A small helical binder on a SnoaL-like domain: what each mutation did at the interface

The target was a SnoaL-like domain-containing protein from Xanthobacteraceae, with this sequence: MDNATIISQLYESFARGDVTAVLERLDPAVEWFEAEGYPAVGGRHVGHAGVVEALSRVAADWDQLALIPDRFVAQDNCVIVLGVVSGSYRASRKSFRSRFAHEWLLRNGLVTLWRAHLDTALVREATTG
The binder was a minibinder of 69 residues, and the starting design was: SNGGHITEEDAAEIVKILGIPDEEEQARAALEYLRENRNNPRRDRILEIFLTFLRFAGRDEVAERLLAS

The two are predicted to dock like this:
Amino acid sequence: MDNATIISQLYESFARGDVTAVLERLDPAVEWFEAEGYPAVGGRHVGHAGVVEALSRVAADWDQLALIPDRFVAQDNCVIVLGVVSGSYRASRKSFRSRFAHEWLLRNGLVTLWRAHLDTALVREATTG
Amino acid sequence: SNGGHITEEDAAEIVKILGIPDEEEQARAALEYLRENRNNPRRDRILEIFLTFLRFAGRDEVAERLLAS
């Protein structure tokens, strides 16, 4: 199975809430980089424990999360995914919508790094009020 | 321990339990893990993570059972 197919299936797993399927694709020492300006979870998370905590915090703070990929670019061990992410901040009931870029690095079919880029100003604005 | 952070062992057990297809077995496994950690500061964090992911996956009855315990 090529890297682009592996990553495409991960987005399907996220969409159905299948955390187990997601974690099974992650190297035990995976580096998981939430965009630095992302509230509460911005920065580096390591290993399955770090990913579980980061994903759990996002799901606890944000309602109606939608992560819709629309382009996959694969080269060597890297897959770049473009798309739209949206969500509603539970405390403010404000929403955001931003295009994203995700960098995925793989080795032997396991994700060793994920890094998110998006407009964190839009995310942060949704947390106000 | 980790000031409310889970360990890699916790993550492995949580992921394993969340992958159980049968809701009754899943509830029993989650309750047992919480009981095994009843004296650990991490227990409440583990419960919060279970509740979050169970609800995200549409397993609301399992989540309610954990909350009631």

The site on the target was mostly helical. One part ran from Val46 through Gly47, His48 and Ala49 to Val52, Glu53, Ser56 and Ala59, and beside it lay Phe14, Arg16, Gly17, Val19, Thr20 and Leu23. It was largely a greasy surface, with an acidic residue, Glu53, and some exposed backbone at His48 and Ala49.

The starting binder met it with an N-terminal loop and two helices. In the loop, His5 hydrogen-bonded to Glu53, and Ile6 sat against Ala49, Val52 and Glu53. In helix 1, the Glu8 side chain hydrogen-bonded to the target's backbone at His48 and Ala49, Ala11 lay against those same two residues, and Val15 and Gly19 made backbone hydrogen bonds to Thr20. In helix 3, Arg45 formed a salt bridge with Glu53, while Ile49, Thr52, Phe53 and Phe56 covered the surface from Val52 to Gly17. All of this is computed: the structures are models, and every verdict on binding is a prediction drawn from a score of the modelled interface, not a measurement. Each variant was compared with the running best, which at the outset was the starting design.

The first variant paired a mutation at the end of helix 1 with one in the middle of helix 3. Carrying Gly19→Leu + Ile49→Lys, the complex with the target was predicted to be far less stable than the running best. Before, Gly19 gave a backbone hydrogen bond to Thr20, and Ile49 sat on Val52 and Ser56. Afterwards the model could not place either new residue with any confidence. Lysine probably suited the spot beside Val52 poorly, being charged where isoleucine was greasy, but the two mutations cannot be separated. The starting design stayed the running best.

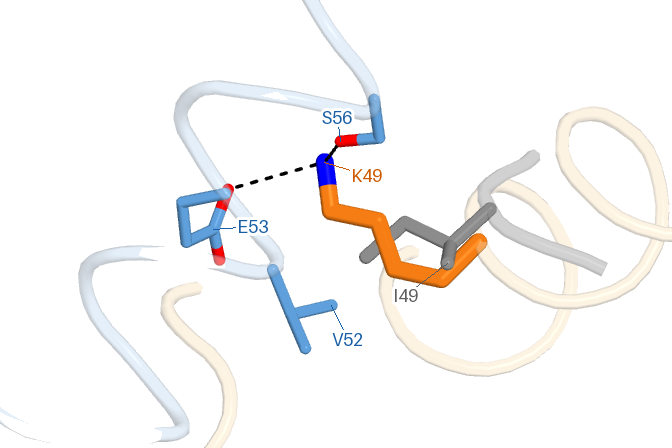
Close-up of Ile49→Lys, with the old side chain in gray, the new one in orange and the target's Val52, Glu53 and Ser56 in blue. Each close-up shows one of several predicted models, with close polar atoms joined by dashes; the text counts only contacts that most of the models share.

Next came a mutation in the N-terminal loop and another in helix 3. With Ile6→Ser + Phe53→Met, binding was predicted to weaken. Met53 still touched Val19, Leu55 and Ser56, just as Phe53 had. Ser6, however, kept none of Ile6's contacts with Ala49, Val52 and Glu53. The neighbouring His5 also let go of Glu53, and Glu8 lost its hydrogen bond to the His48 backbone. The likelier weak point was the small, polar serine in a greasy spot, though the pairing leaves that unproven. The starting design was kept.

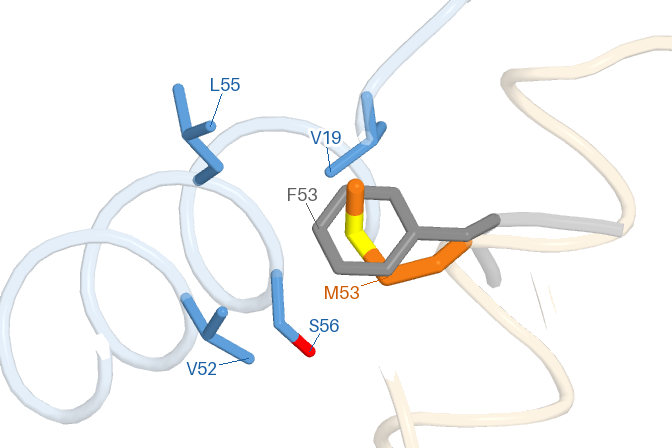
Close-up of Phe53→Met beside the target's Val19, Val52, Leu55 and Ser56.

The loop position came up again, this time with a helix 3 residue that faced Ser56 and Ala59. What the Ile6→Arg + Thr52→Ile variant was predicted to do to binding, relative to the running best, was reduce it. Ile52 held on to Ser56 and Ala59 and reached Ala60 as well. Arg6 had no lasting contact with the target, His5 again lost Glu53, and Ala11 came away from His48. A positive charge might have been expected to like Glu53, but here it did not make up for the lost greasy contact. The running best did not change.

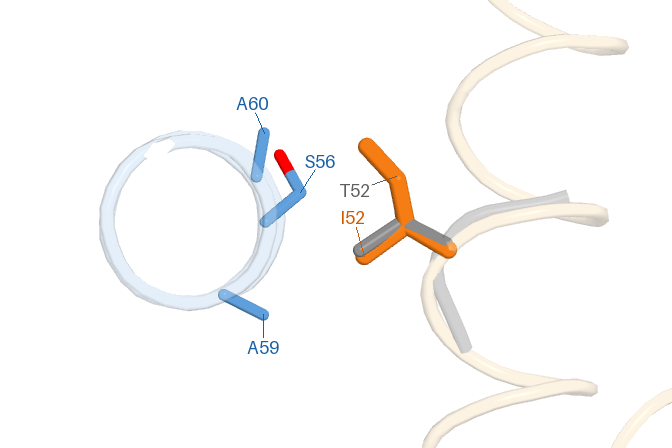
Close-up of Thr52→Ile beside the target's Ser56, Ala59 and Ala60.

The same loop mutation then appeared with one on helix 1. The interface with the target after Ile6→Arg + Val15→Leu was predicted to be less stable. Leu15 kept the backbone hydrogen bond to Thr20 and the contact with Leu23, and exchanged its packing against Thr20 for Val52. Arg6 again found no steady partner, and the contacts of His5 with Glu53 disappeared. Phe56 gained Phe14 and Val19, which was evidently not enough. Since leucine is as greasy as valine, the loop is the more natural suspect, but this variant alone cannot settle it. The starting design carried on.

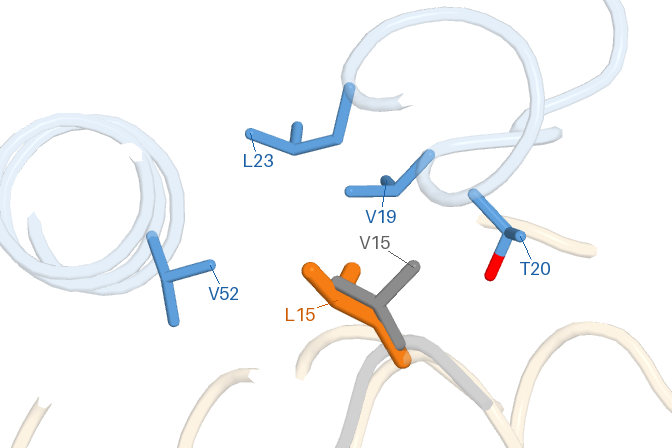
Close-up of Val15→Leu beside the target's Val19, Thr20, Leu23 and Val52.

Attention moved to Glu8, the helix 1 residue that held the target's backbone, together with Phe53. The likely effect of Glu8→His + Phe53→Ile was that binding would get weaker. His8 made no steady contact, so the hydrogen bonds to the backbone of His48 and Ala49 were gone. Ile53 still covered Val19 and Ser56 but no longer touched Leu55, perhaps because it is smaller than phenylalanine. Both changes removed something, and the blame cannot be divided between them. The running best stayed as it was.

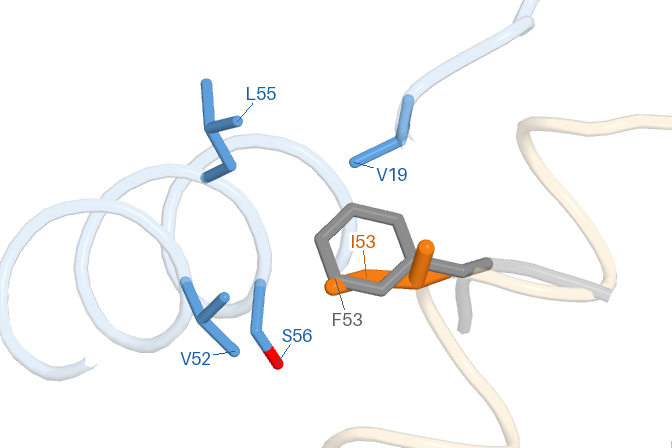
Close-up of Phe53→Ile beside the target's Val19, Val52, Leu55 and Ser56.

Two helix 3 positions changed together in the next variant. In the presence of Phe53→His + Ala57→Leu, binding to the target was predicted to be greatly diminished. His53 kept only Val19 of the three residues that Phe53 had covered, giving up Leu55 and Ser56. Leu57, for all its extra bulk, made only fleeting contact with Arg16 and Gly17. The Gly19 backbone hydrogen bond to Thr20 was lost too. Histidine is more polar than phenylalanine, which may explain its poorer hold on this greasy patch. The starting design remained in place.

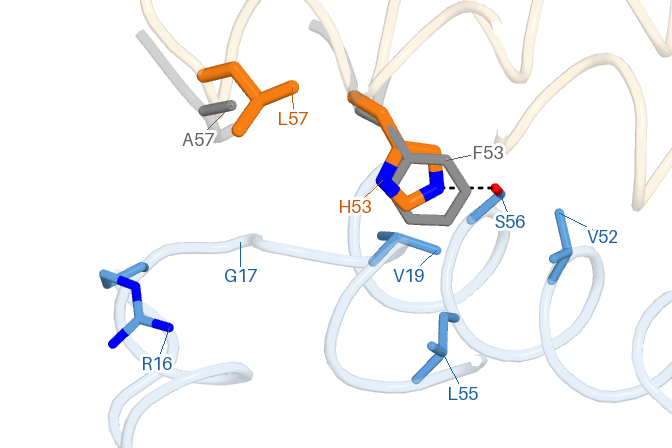
Close-up of Phe53→His + Ala57→Leu beside the target's Arg16, Gly17, Val19, Val52, Leu55 and Ser56.

Helix 1 was then changed at two of its small contact residues. Carrying Ala11→Lys + Val15→Ala, the complex with the target was predicted to be far less stable than the running best. Ala11 had rested on His48 and Ala49, and Val15 on Thr20 and Leu23. The model gave no trustworthy placement for either replacement, so there are no new contacts to read. A long charged side chain where a small one had fitted, and a smaller one where valine had filled space, are both plausible causes. Nothing was carried forward.

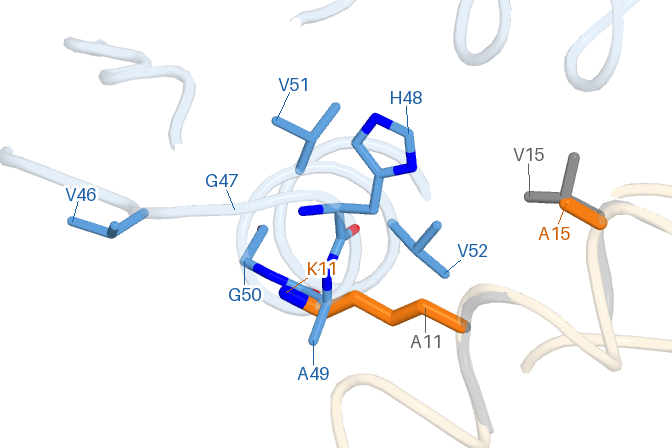
Close-up of Ala11→Lys + Val15→Ala, laid onto the earlier design's pose, with the target's residues Val46 to Val52.

The two phenylalanines of helix 3 changed next. With Phe53→Lys + Phe56→Tyr, binding was predicted to weaken severely. Phe53 had covered Val19, Leu55 and Ser56, and Phe56 had rested on Gly17. Neither Lys53 nor Tyr56 could be positioned reliably in the model. The charge on lysine is the obvious mismatch with Val19 and Leu55, whereas tyrosine is a gentler change whose own effect stays hidden. The starting design was still the one to beat.

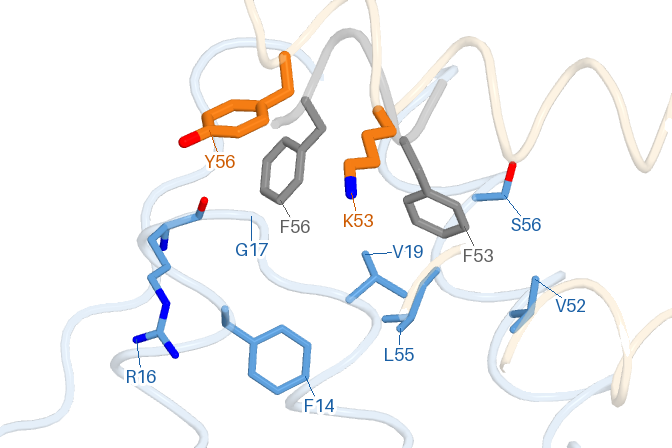
Close-up of Phe53→Lys + Phe56→Tyr, laid onto the earlier design's pose, with the target's Phe14, Arg16, Gly17, Val19, Val52, Leu55 and Ser56.

A further variant returned to the loop and added a residue near the end of helix 1. What the Ile6→Glu + Leu18→Phe variant was predicted to do to binding, relative to the running best, was reduce it drastically. Leu18 had only grazed Val19 and Thr20, so it had little to lose. Ile6 had much more, and the new glutamate brought a negative charge close to the target's own Glu53, where repulsion is likely. The pose was too uncertain to show what either residue did. The running best was unchanged.

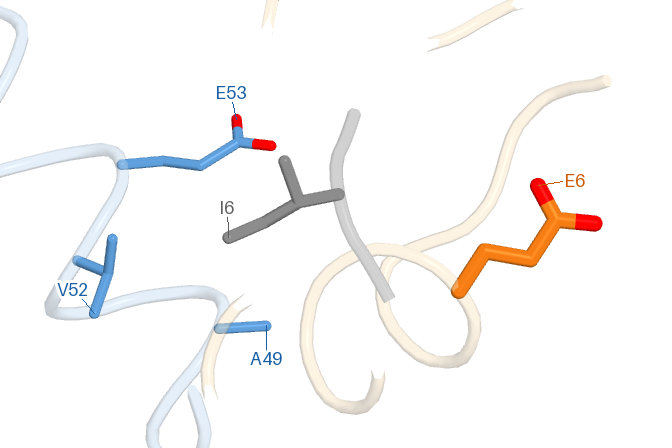
Close-up of Ile6→Glu, laid onto the earlier design's pose, with the target's Ala49, Val52 and Glu53.

Glu8 and Phe53 then changed together once more, with different replacements. The interface with the target after Glu8→Arg + Phe53→Trp was predicted to be far less stable. Trp53 actually made more contacts than Phe53, adding Gly17 and Ala59 and a hydrogen bond to Ser56. Arg8, by contrast, merely brushed Ala49 and lost its hold on the backbone of His48 and Ala49. Swapping a negative side chain for a positive one probably cost that anchor, and the extra tryptophan contacts did not rescue the design. The starting design was retained.

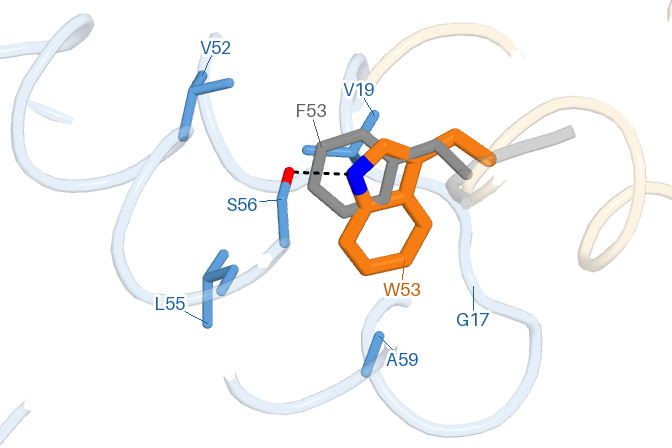
Close-up of Phe53→Trp beside the target's Gly17, Val19, Val52, Leu55, Ser56 and Ala59.

A milder pair followed at the loop and at Glu8. The likely effect of Ile6→Leu + Glu8→Gln was that binding would get neither stronger nor weaker. Leu6 kept Val52, Glu53 and the backbone hydrogen bond to Glu53, losing only Ala49. Gln8 still hydrogen-bonded to the backbone of His48 and Ala49. His5 did lose Glu53. Each replacement resembles the original, greasy for greasy and hydrogen-bonding for hydrogen-bonding, which probably explains the small effect. With no gain, the starting design stayed the running best.

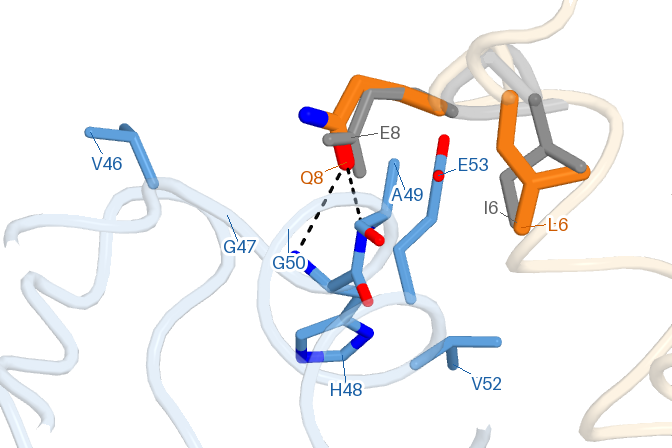
Close-up of Ile6→Leu + Glu8→Gln beside the target's Val46, Gly47, His48, Ala49, Gly50, Val52 and Glu53.

The same two positions were then given other side chains. In the presence of Ile6→Asn + Glu8→His, binding to the target was predicted to be greatly diminished. Ile6's greasy contacts and Glu8's hydrogen bonds were both at stake, and the model could place neither Asn6 nor His8 with confidence. Asparagine is polar where the site had held isoleucine, so a poorer fit is a reasonable guess, but the two effects cannot be told apart. The design went back to its starting form.

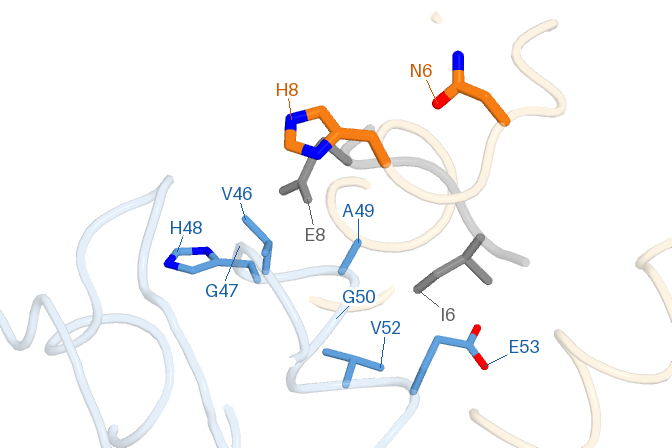
Close-up of Ile6→Asn + Glu8→His, laid onto the earlier design's pose, with the target's Val46, Gly47, His48, Ala49, Gly50, Val52 and Glu53.

Next, two side chains were shortened at once. Carrying Glu8→Asp + Phe53→Ala, the complex with the target was predicted to be far less stable than the running best. Asp8 kept its hydrogen bond to the Ala49 backbone but lost the one to His48. Ala53 touched nothing steadily, leaving Val19, Leu55 and Ser56 without their partner, and the Gly19 hydrogen bond to Thr20 also went. Alanine was presumably too small to fill the space. The running best held its place.

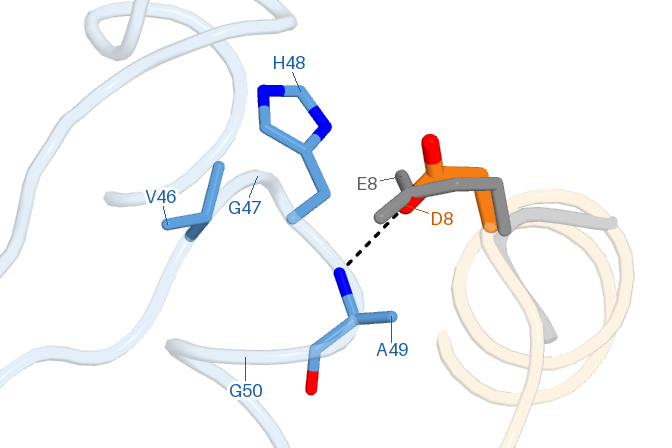
Close-up of Glu8→Asp beside the target's Val46, Gly47, His48, Ala49 and Gly50.

One variant enlarged a helix 1 residue and removed an aromatic ring from helix 3. With Ala11→Ile + Phe56→Leu, binding was predicted to weaken. Ile11 kept His48 and Ala49 and added Val52. Leu56 only skimmed Arg16, Gly17 and Ala59. Meanwhile His5 lost Glu53 and Ile6 lost Ala49. The bulkier residue at position 11 may have disturbed the neighbouring loop, though the mutation at position 56 could equally have mattered. The starting design went on unchanged.

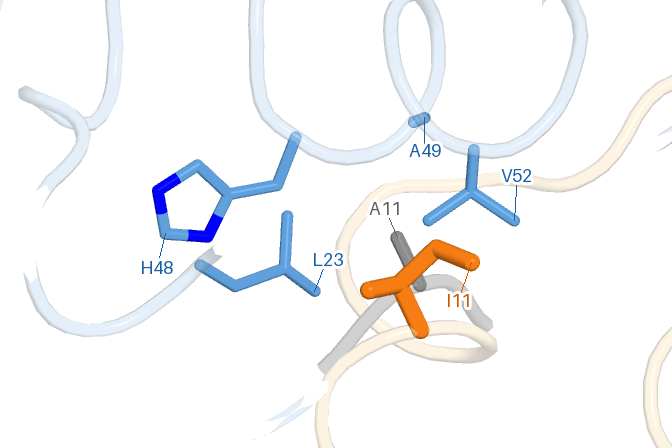
Close-up of Ala11→Ile beside the target's Leu23, His48, Ala49 and Val52.

Position 11 was enlarged again, alongside Ile49. What the Ala11→Tyr + Ile49→Leu variant was predicted to do to binding, relative to the running best, was reduce it by a wide margin. Ala11 had sat on His48 and Ala49, and Ile49 on Val52 and Ser56, but the model offered no dependable position for the new residues. Leucine is chemically close to isoleucine, so the large tyrosine seems the likelier misfit, without proof. The starting design was kept again.

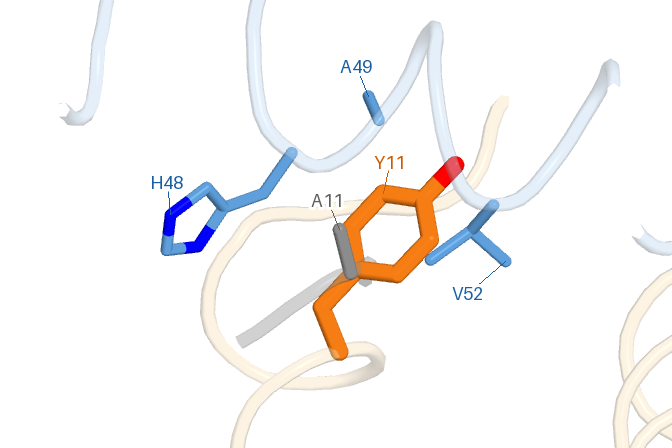
Close-up of Ala11→Tyr beside the target's His48, Ala49 and Val52.

Then came His5, the loop residue beside Glu53, together with Asp10 on helix 1. The interface with the target after His5→Tyr + Asp10→Glu was predicted to be more stable. Tyr5 stayed against Glu53 but gave up the hydrogen bond that His5 had made. Asp10 had no steady contact, and neither did Glu10. Elsewhere, Arg45 gained a hydrogen bond to Ser56 and Thr52 reached Ala60. Tyrosine's larger aromatic surface may have helped, but the contacts do not clearly explain the gain. Both mutations were carried forward, and this variant became the running best.

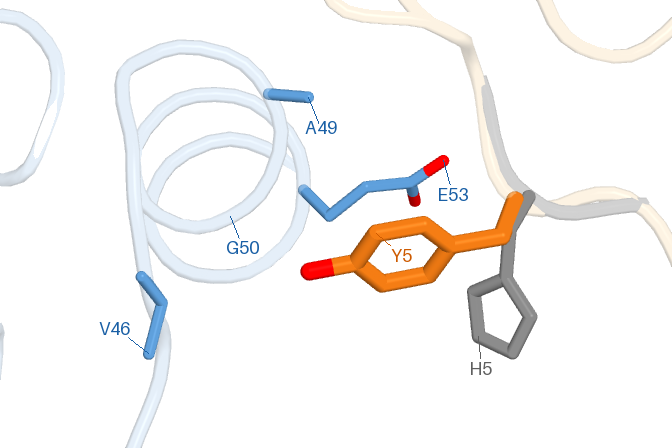
Close-up of His5→Tyr beside the target's Val46, Ala49, Gly50 and Glu53.

On top of those two mutations, helix 3 changed at positions 53 and 57. The likely effect of Phe53→Leu + Ala57→Gly was that binding would get stronger. Leu53 covered the same Val19, Leu55 and Ser56 as Phe53 had. Gly57 barely met Arg16 and Gly17, where Ala57 had rested on Gly17. Around them, Leu18 and Phe56 both gained Val19, and Thr52 formed a hydrogen bond to Ser56, while Arg45 lost its own bond to Ser56. A smaller greasy residue at 53 may have let its neighbours settle closer, but the glycine could share the credit. Both mutations were kept, making this the new running best.

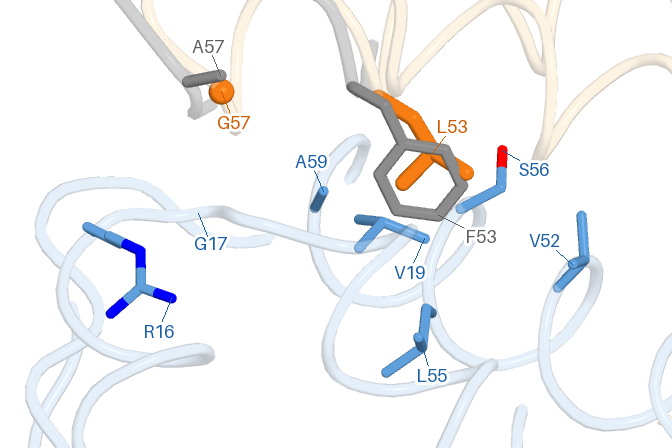
Close-up of Phe53→Leu + Ala57→Gly beside the target's Arg16, Gly17, Val19, Val52, Leu55, Ser56 and Ala59.

That variant was the best design overall, predicted to bind better than the starting one. It carried His5→Tyr, Asp10→Glu, Phe53→Leu and Ala57→Gly: SNGGYITEEEAAEIVKILGIPDEEEQARAALEYLRENRNNPRRDRILEIFLTLLRFGGRDEVAERLLAS

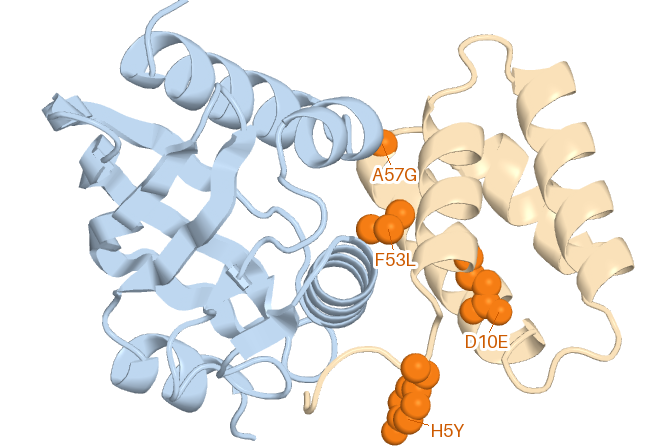
The whole final complex, with the target in pale blue, the binder in pale orange and the side chains that differ from the start shown as orange spheres.

What, then, do the predictions favor in a binder for this target? At position 6 in the loop, they favor a greasy side chain against Ala49, Val52 and Glu53. Leucine was tolerated, while serine, arginine, glutamate and asparagine all sat in weaker variants, each with a partner mutation. At position 8, they favor a side chain that can hydrogen-bond to the backbone of His48 and Ala49. Glutamate did this and glutamine kept it up, whereas histidine, arginine and the shorter aspartate came with losses.

Position 11 seems to want to stay small, since lysine, isoleucine and tyrosine all appeared in weaker variants. Valine at position 15 is best left alone, though neither leucine nor alanine was tried there by itself. Gly19 gave a useful backbone hydrogen bond to Thr20, and its one replacement did badly in company with a lysine.

On helix 3, Arg45 paired with Glu53 throughout the final model and was never mutated. Ile49 belongs on Val52 and Ser56, and a charge there looks risky. Position 53 needs a greasy residue over Val19, Leu55 and Ser56. Leucine did best, in company with glycine at 57, while lysine, histidine and alanine went with heavy losses. Greasiness alone was no guarantee, as methionine, isoleucine and tryptophan also came in weaker variants, each beside a doubtful mutation at position 6 or 8. Phe56 is worth keeping over Gly17, Val19 and Ala59. Tyrosine at position 5 is a promising choice, but it shares its credit with Glu10.

The broad advice is to keep the greasy contacts greasy, protect the hydrogen bonds to the target's exposed backbone, and avoid placing charge or extra bulk where a small or greasy residue already fits. More contacts did not always mean a better prediction, as the tryptophan variant showed, and whether any of these designs truly binds is still unknown.